# Minibinder design review: a bacterial lysozyme

The target is a bacterial lysozyme.

Target sequence: MMNLIEQLKVHEGFEANYYQCTSGKLTIGYGRNVGGNPFSLKELAWLGRCEFDETPMTEGEAEQLLVIDVNEVTALIKEYLSWGELNSARQAVCINMAFNLGVTGLFKFKNMMRAIRKQCYREAAIEMLDSRWANQVGSRADELAQQMNAGVWQ

Starting binder: MKPLEEMSEEELEELKKLFEEKMKEILKEYGLEAEVLEVELLSFDPEEGYHVYAIFRLESGERIAVIILAALKDGEIEPLAYLIAKIKR

Modelled complex:
């Protein structure tokens, strides 16, 4: 958990104020996309210190949202992977990809997921890099593919 | 209230107008005059209602977002929680 949170902080970066990402969606914190992952009532109550308070989001608030998002993503994907066979570094690759692509996007990596089920992690890494996603995210994909192949944190 | 997926284009546009009007009402309560730039209907939850945001331009030229969770009852938007926020870029 801690290594994954730190890795995602690096990959996503921190923004204290809302912005529209390249796809036009309202985003804040460590990559929280309000369009794809709307705030819950509890999150709005927690973030809405005073409805008129324009205080920028703190790194602490952004980290809390990131932890919530990671836990939700993990719950959604672990049933569809050989979770017990994956060490924490390889589990984190799947979570990081799902965070970036969405859960549906991760599940489109059929060949990668098949390789993981066979414990063929070199093959899984190759399948990760043979993708439009890898071309779009560049070094993030390279780092995650090395982590999948080696089974150690990068 | 019903899922966004079950709404016609006309129903979605009407819902957007209702949210725009409600959000302008909220902004006016605190002296903020704003022109809507966009309204995005994000999702519907049977227990929490509609998740919506809108982007407005203030008279100053600054952009702000209103992010809201609200029910729709008898043709009226009933806010449960909302946040007004600056948009930096």
């Amino acid at each position: 958990m801690m290594n994954l949170i730190e890795q995602l902080k690096v990959h996503e970066g921190f923004e204290a104020n809302y912005y529209q990402c390249t796809s036009g969606k309202l985003t804040i914190g460590y990559g929280r996309n309000v369009g794809g992952n709307p705030f819950s009532l509890k999150e709005l109550a927690w973030l809405g210190r005073c409805e008129f308070d324009e205080t920028p989001m703190t790194e602490g608030e952004a980290e809390q949202l990131l932890v919530i998002d990671v836990n939700e993503v993990t719950a959604l994907i672990k049933e569809y992977l050989s979770w017990g066979e994956l060490n924490s570094a390889r589990q984190a690759v799947c979570i990081n990809m799902a965070f970036n692509l969405g859960v549906t996007g991760l599940f489109k990596f059929k060949n990668m997921m098949r390789a993981i089920r066979k414990q063929c992690y070199r093959e899984a890494a190759i399948e990760m890099l043979d993708s439009r996603w890898a071309n779009q995210v560049g070094s993030r994909a390279d780092e995650l593919a090395q982590q999948m192949n080696a089974g150690v944190w990068q | 209230m019903k899922p966004l997926e079950e709404m016609s284009e006309e129903e979605l546009e009407e819902l957007k107008k209702l949210f725009e009007e409600k959000m302008k009402e909220i902004l006016k309560e605190y002296g903020l005059e704003a022109e809507v730039l966009e309204v995005e209907l994000l999702s519907f939850d049977p227990e929490e209602g509609y998740h919506v945001y809108a982007i407005f331009r203030l008279e100053s030229g600054e952009r702000i977002a209103v992010i809201i969770l609200a029910a729709l009852k008898d043709g009226e938007i009933e806010p449960l929680a909302y946040l007004i926020a600056k948009i930096k870029r």

All structures and effects on binding described here are computational predictions, not measurements.

## 1. L41G

L41G is predicted to improve binding, and this mutant becomes the incumbent. The binder's loop residue Leu41 has no lasting contact with the target, and glycine only grazes target Gly35. Elsewhere, binder Glu48, Tyr53 and Ile67 gain contacts with target Ser40, Gly35 and Val34, respectively. A smaller, more flexible residue may let the neighboring strands settle closer.

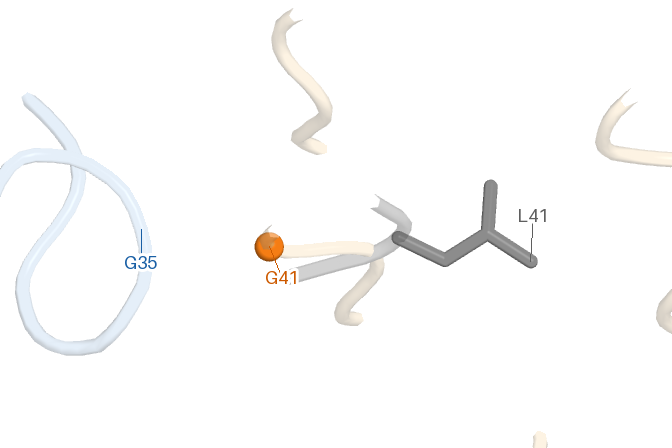
L41G near target Gly35, with the old binder overlaid on the new pose, the old side chain gray, the new residue orange and the target blue. The close-ups each come from a single predicted structure, whose polar contacts are dashed; the text goes by what most predictions agree on, which may be fewer bonds.

## 2. L32I, G41L and L83A

Together, L32I, G41L and L83A are predicted to impair binding severely, so the incumbent stays. Binder residue 32 still meets target Phe52, but restoring Leu41 gives up the light touch on target Gly35. On the binder's fifth strand, Ala83 keeps target Arg49 and loses Cys50, while binder Tyr82 and Ile84 lose their backbone hydrogen bonds to target Glu51. A loosened strand is a plausible cause, though no single substitution can be blamed.

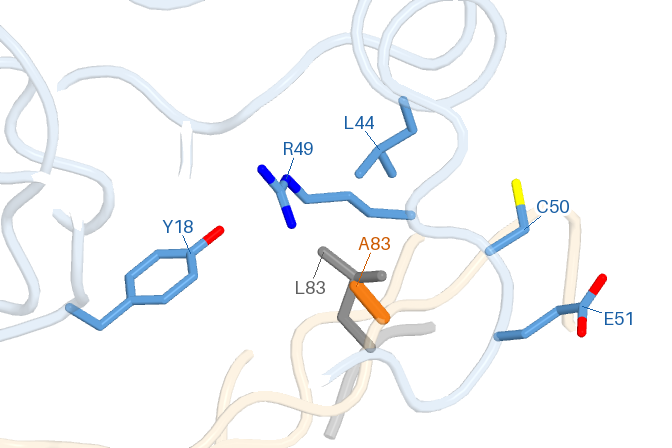
L83A with target Tyr18, Arg49 and Cys50.

## 3. Y30H and L83E

The mutant carrying Y30H and L83E ranks level with the incumbent and is not kept. In the binder's first helix, histidine retains tyrosine's contact with target Phe52 but loses Glu51. Binder Glu83 forms a salt bridge with target Arg49 and a hydrogen bond to Tyr18, yet lies close to the similarly charged Asp53. These gains and costs may cancel.

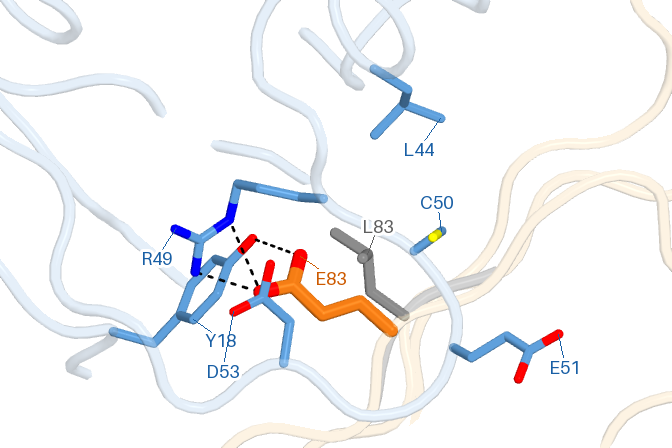
L83E with target Tyr18, Arg49 and Asp53.

## 4. A54G

A54G is computed to be neutral and is set aside. Neither alanine nor glycine engages the target from this position on the binder's third strand. A new contact between binder Ile64 and target Phe52 brings no evident benefit.

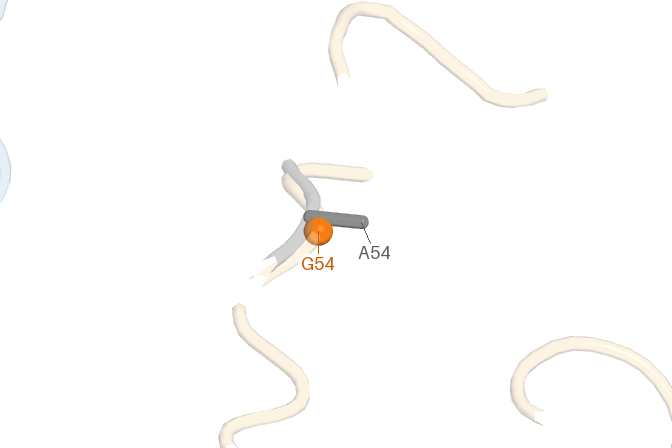
A54G, with no target residue near enough to draw.

## 5. E38R and I84F

Combining E38R with I84F is computed to be highly unfavorable, and both are dropped. In the incumbent, Glu38 on the first strand hydrogen-bonds to target Gln20, while Ile84 rests against target Phe52 and pairs its backbone with Glu51. The mutant cannot be placed reliably on the target, so its contacts offer no explanation. Either the charge reversal or the bulkier ring could be responsible.

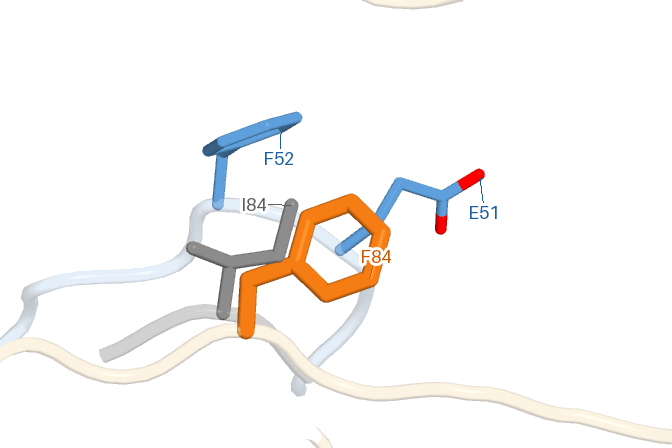
I84F with target Glu51 and Phe52.

## 6. L69V and K86R

L69V and K86R together are predicted to boost binding, and both carry forward. On the fourth strand, the shorter Val69 still touches target Leu41, which now also meets binder Leu80. Binder Arg86 preserves lysine's salt bridge to target Glu54, while binder Leu83 loses target Arg49. Valine may make room for Leu80, and arginine offers more hydrogen-bond donors, but this mutant cannot separate the effects.

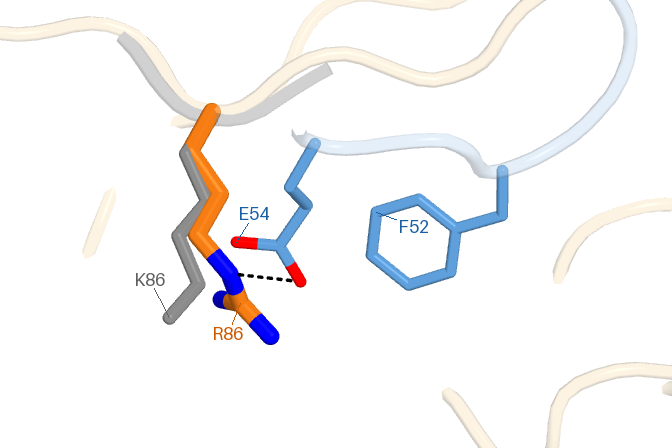
K86R with target Phe52 and Glu54.

## 7. E48V, R63S and R86M

With E48V, R63S and R86M, the design ranks worse, leaving the incumbent in place. On the third strand, Val48 still touches target Leu41 but loses glutamate's hydrogen bond to its backbone and the contact with Ser40. Binder Ser63 gives up arginine's hydrogen bond to target Gln20, and uncharged Met86 cannot form the salt bridge to target Glu54. Each substitution removes a polar link, so any could contribute.

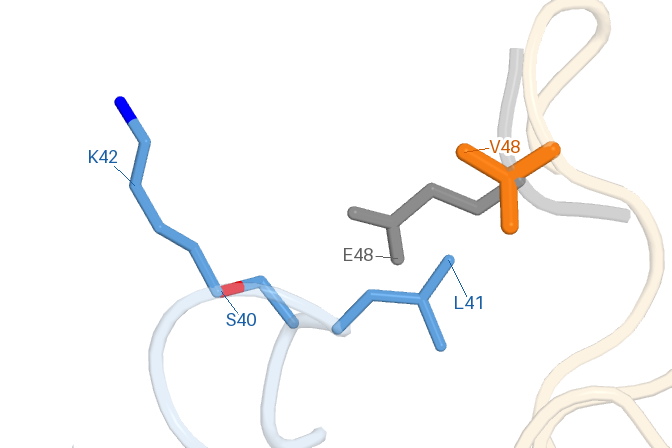
E48V with target Ser40, Leu41 and Lys42.

## 8. E38F, L83F and I84Y

The substitutions E38F, L83F and I84Y are predicted to diminish binding sharply and are discarded. Binder Phe38 only brushes target Gln20, where glutamate makes a hydrogen bond. Binder Phe83 trades target Cys50 for Leu44 and Arg49, while Tyr84 reaches target Glu54 but loses the backbone bond to Glu51. Adjacent rings may crowd the strand pairing, although both mutants with an aromatic residue 84 also alter Glu38.

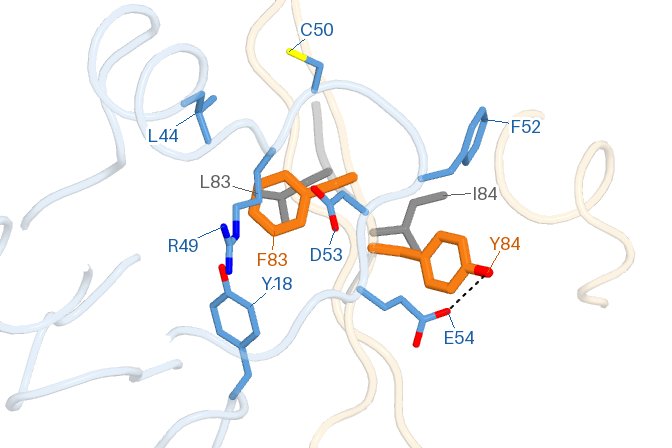
L83F and I84Y with target Tyr18, Arg49, Phe52 and Glu54.

## 9. H51M

H51M alone ranks far worse and is not adopted. On the third strand, methionine lies against target Pro38 just as histidine does, though binder Glu38 loses its bond to target Gln20. The contacts do not fully explain so large a drop. Histidine's rigid, polar ring may matter: in the starting design it hydrogen-bonds to the backbone of target Phe39.

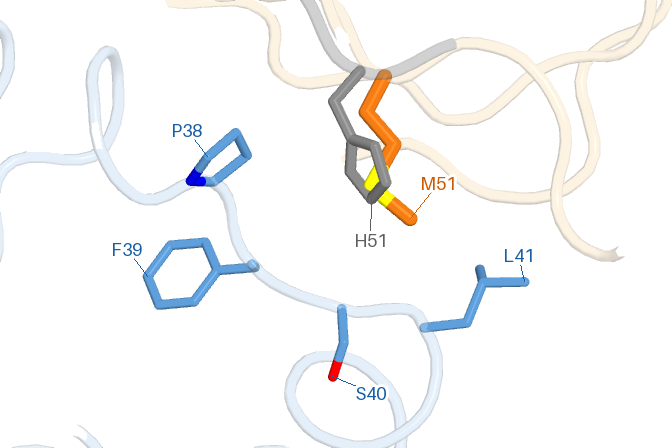
H51M with target Pro38 and Phe39.

## 10. L42S and V69L

Pairing L42S with V69L is predicted to impair binding greatly, so the incumbent stands. Loop residue Ser42 touches target Pro38, whereas the incumbent's Leu42 makes no persistent target contact. Binder Leu69 still meets target Leu41, but binder Leu80 no longer does, consistent with valine leaving it room. Contacts with target Gln20 and Cys50 also disappear, and the serine may share responsibility.

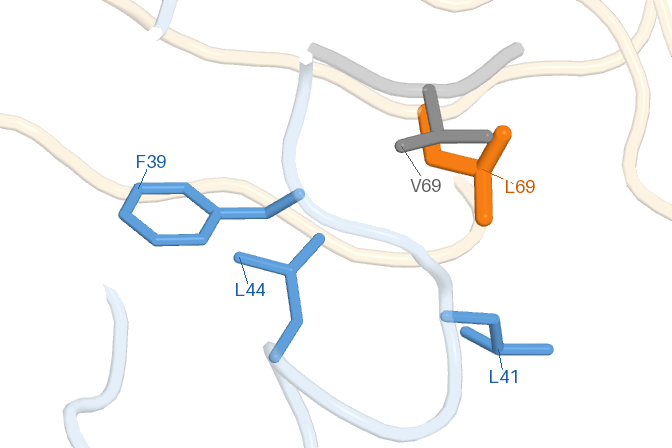
V69L with target Phe39, Leu41 and Leu44.

## 11. Y53W and L83I

Y53W with L83I is computed to be strongly unfavorable, and neither is kept. On the third strand, tryptophan covers target Leu26, Val34 and Gly35 as tyrosine does, but loses the hydrogen bond to the Leu26 backbone, presumably for lack of the hydroxyl. Binder Ile83 shifts from target Tyr18 and Cys50 to Leu44 and Arg49, and both flanking residues lose their backbone bonds to target Glu51. Either disruption could explain the result.

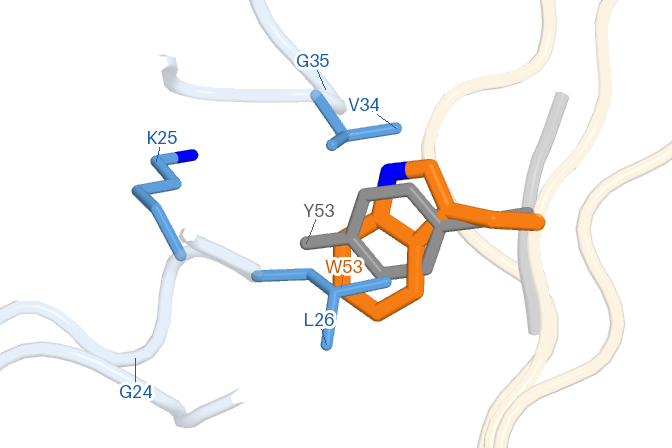
Y53W with target Leu26, Val34 and Gly35.

## 12. A85V and R86K

A85V and R86K together leave predicted binding essentially unchanged, and the incumbent remains. Binder Val85 adds target Asp53 to its contact with Tyr18, and Lys86 maintains the salt bridge to target Glu54. Binder Ile84 gains a backbone bond to target Asp53 as Tyr82 loses one to Glu51, suggesting an even exchange along the strand.

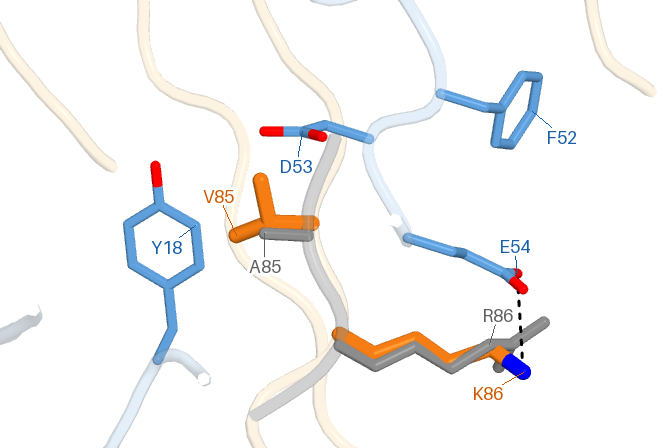
A85V and R86K with target Tyr18, Asp53 and Glu54.

## 13. E48K

E48K is predicted to diminish binding substantially and is dropped. Binder Lys48 still touches target Ser40 but loses Leu41, including the hydrogen bond to its backbone. Glutamate can accept a bond from a backbone amide, which neither lysine nor the earlier valine side chain can do. Repulsion from nearby target Lys42 may add to the cost.

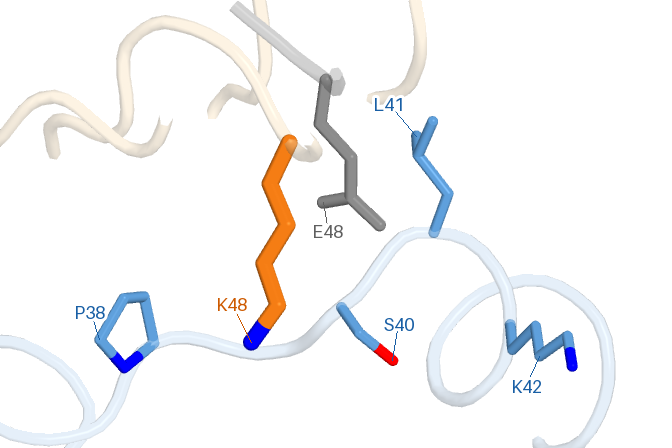
E48K with target Ser40, Leu41 and Lys42.

## 14. A71E, Y82V and L83Q

The mutant with A71E, Y82V and L83Q ranks better and becomes the incumbent. Binder residue 71 stays clear of the target, and Val82 touches target Glu51 without tyrosine's backbone bond. Binder Gln83 exchanges target Tyr18 and Cys50 for Leu44 and a hydrogen bond to the Arg49 backbone.

Binder Arg86 adds a backbone bond to target Glu54, and Tyr30 and Ile64 gain target Glu51 and Phe52, respectively, although Glu38 releases target Gln20. Glutamine's reach and polar tip plausibly help, but its effect is not isolated.

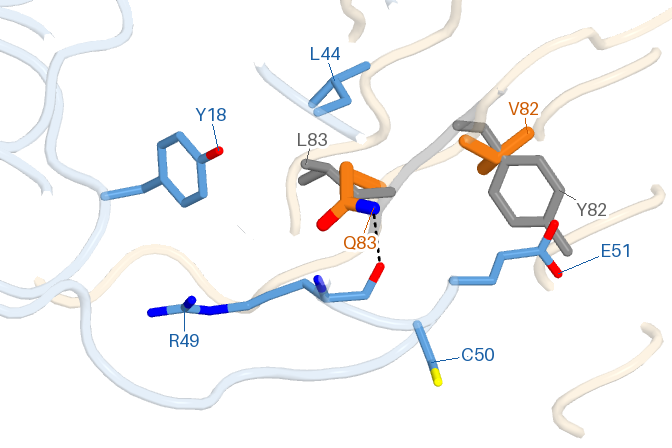
Y82V and L83Q with target Leu44, Arg49 and Glu51.

## 15. Q83N, I84V and R89Q

Introducing Q83N, I84V and R89Q is predicted to impair binding heavily, and none carries forward. The shorter Asn83 loses target Leu44 and hydrogen-bonds to Tyr18 and the Glu51 backbone instead of Arg49. Binder Val84 moves its backbone bond from target Glu51 to Asp53. At the binder's terminus, Gln89 loses both the salt bridge to target Glu15 and the contact with Tyr19. The new hydrogen bonds apparently cannot offset these losses.

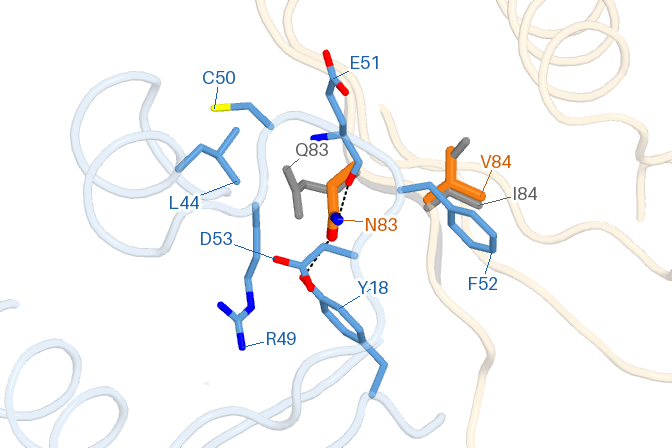
Q83N and I84V with target Tyr18, Arg49, Glu51 and Asp53.

## 16. R86K

R86K on its own is computed to be unfavorable, so arginine stays. Binder Lys86 still touches target Glu54 but loses the salt bridge and backbone bond, and binder Gln83 moves from target Leu44 and Arg49 toward Tyr18. Lysine does form that salt bridge in the neutral twelfth mutant, so arginine's advantage seems to depend on its neighbors.

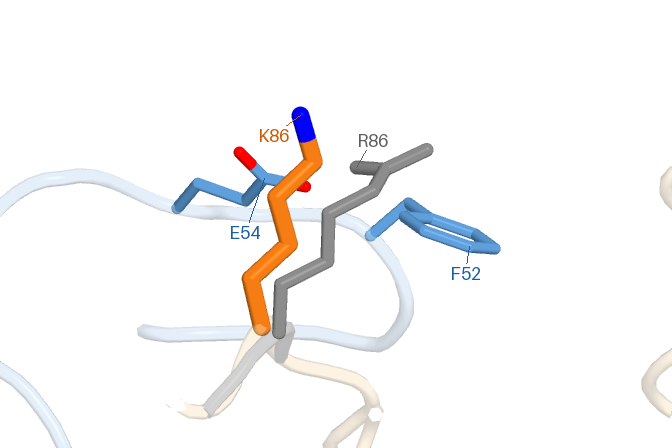
R86K with target Phe52 and Glu54.

## 17. I26N, L32F and I84T

I26N, L32F and I84T together rank on a par with the incumbent and are not retained. In the first helix, Asn26 gives up a marginal contact with target Glu51. Binder Phe32 and Thr84 both keep target Phe52, and Thr84 preserves the backbone bond to Glu51. Threonine's branched shape may stand in for isoleucine here.

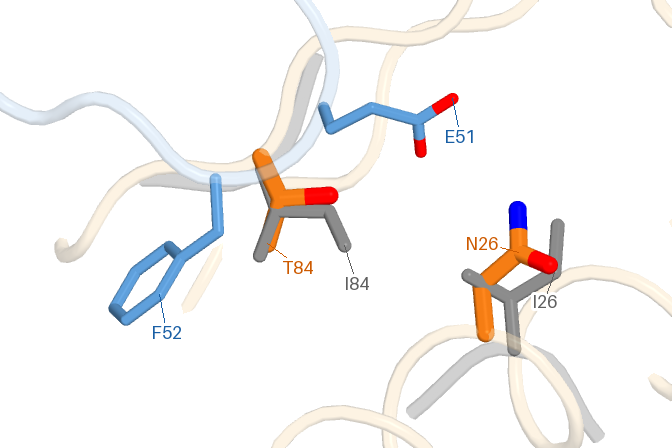
I84T and I26N with target Glu51 and Phe52.

## The final design

The best design is the fourteenth mutant, carrying L41G, L69V, A71E, Y82V, L83Q and K86R. It ranks far better than the start, and its interface is predicted with confidence.

Final binder: MKPLEEMSEEELEELKKLFEEKMKEILKEYGLEAEVLEVEGLSFDPEEGYHVYAIFRLESGERIAVIIVAELKDGEIEPLAVQIARIKR

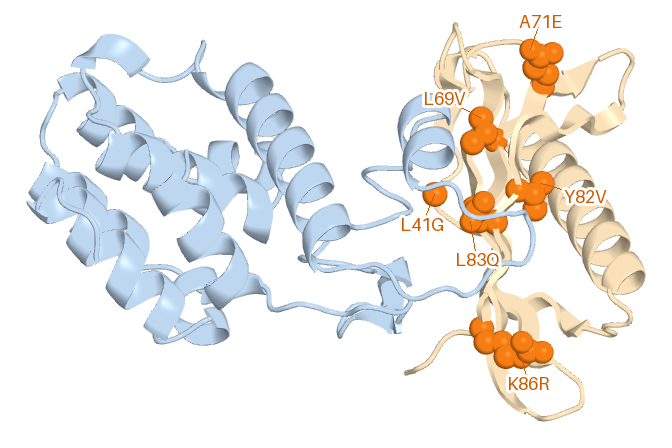
The final complex, with the target pale blue, the binder pale orange and substituted side chains as orange spheres.

## What this target wants

The predictions favor a fifth strand that follows target residues Arg49 to Glu54, with binder Gln83 bonding to the Arg49 backbone, a compact Ile84 paired with Glu51, and Arg86 meeting Glu54. Beyond it, binder Lys88 pairs with the target's Tyr18 backbone and Arg89 forms a salt bridge with Glu15.

Across the sheet, they favor side chains that can hydrogen-bond to the target's backbone: binder Glu48 to Leu41, His51 to Phe39 and Tyr53 to Leu26. Hydrophobic contacts complete the interface, with binder Val69 and Leu80 on target Leu41, Ile67 on Tyr18, Leu26 and Val34, and Tyr30, Leu32 and Ile64 around Phe52. Glycine is preferred to leucine at binder position 41.

The clearest substitutions to avoid are lysine at binder position 48, methionine at 51 and, in the final background, lysine at 86. Aromatics at 83 or 84, tryptophan at 53 and removal of Arg63 or Arg89 also appear in poorer mutants, but only alongside other substitutions, so the predictions against them are less certain.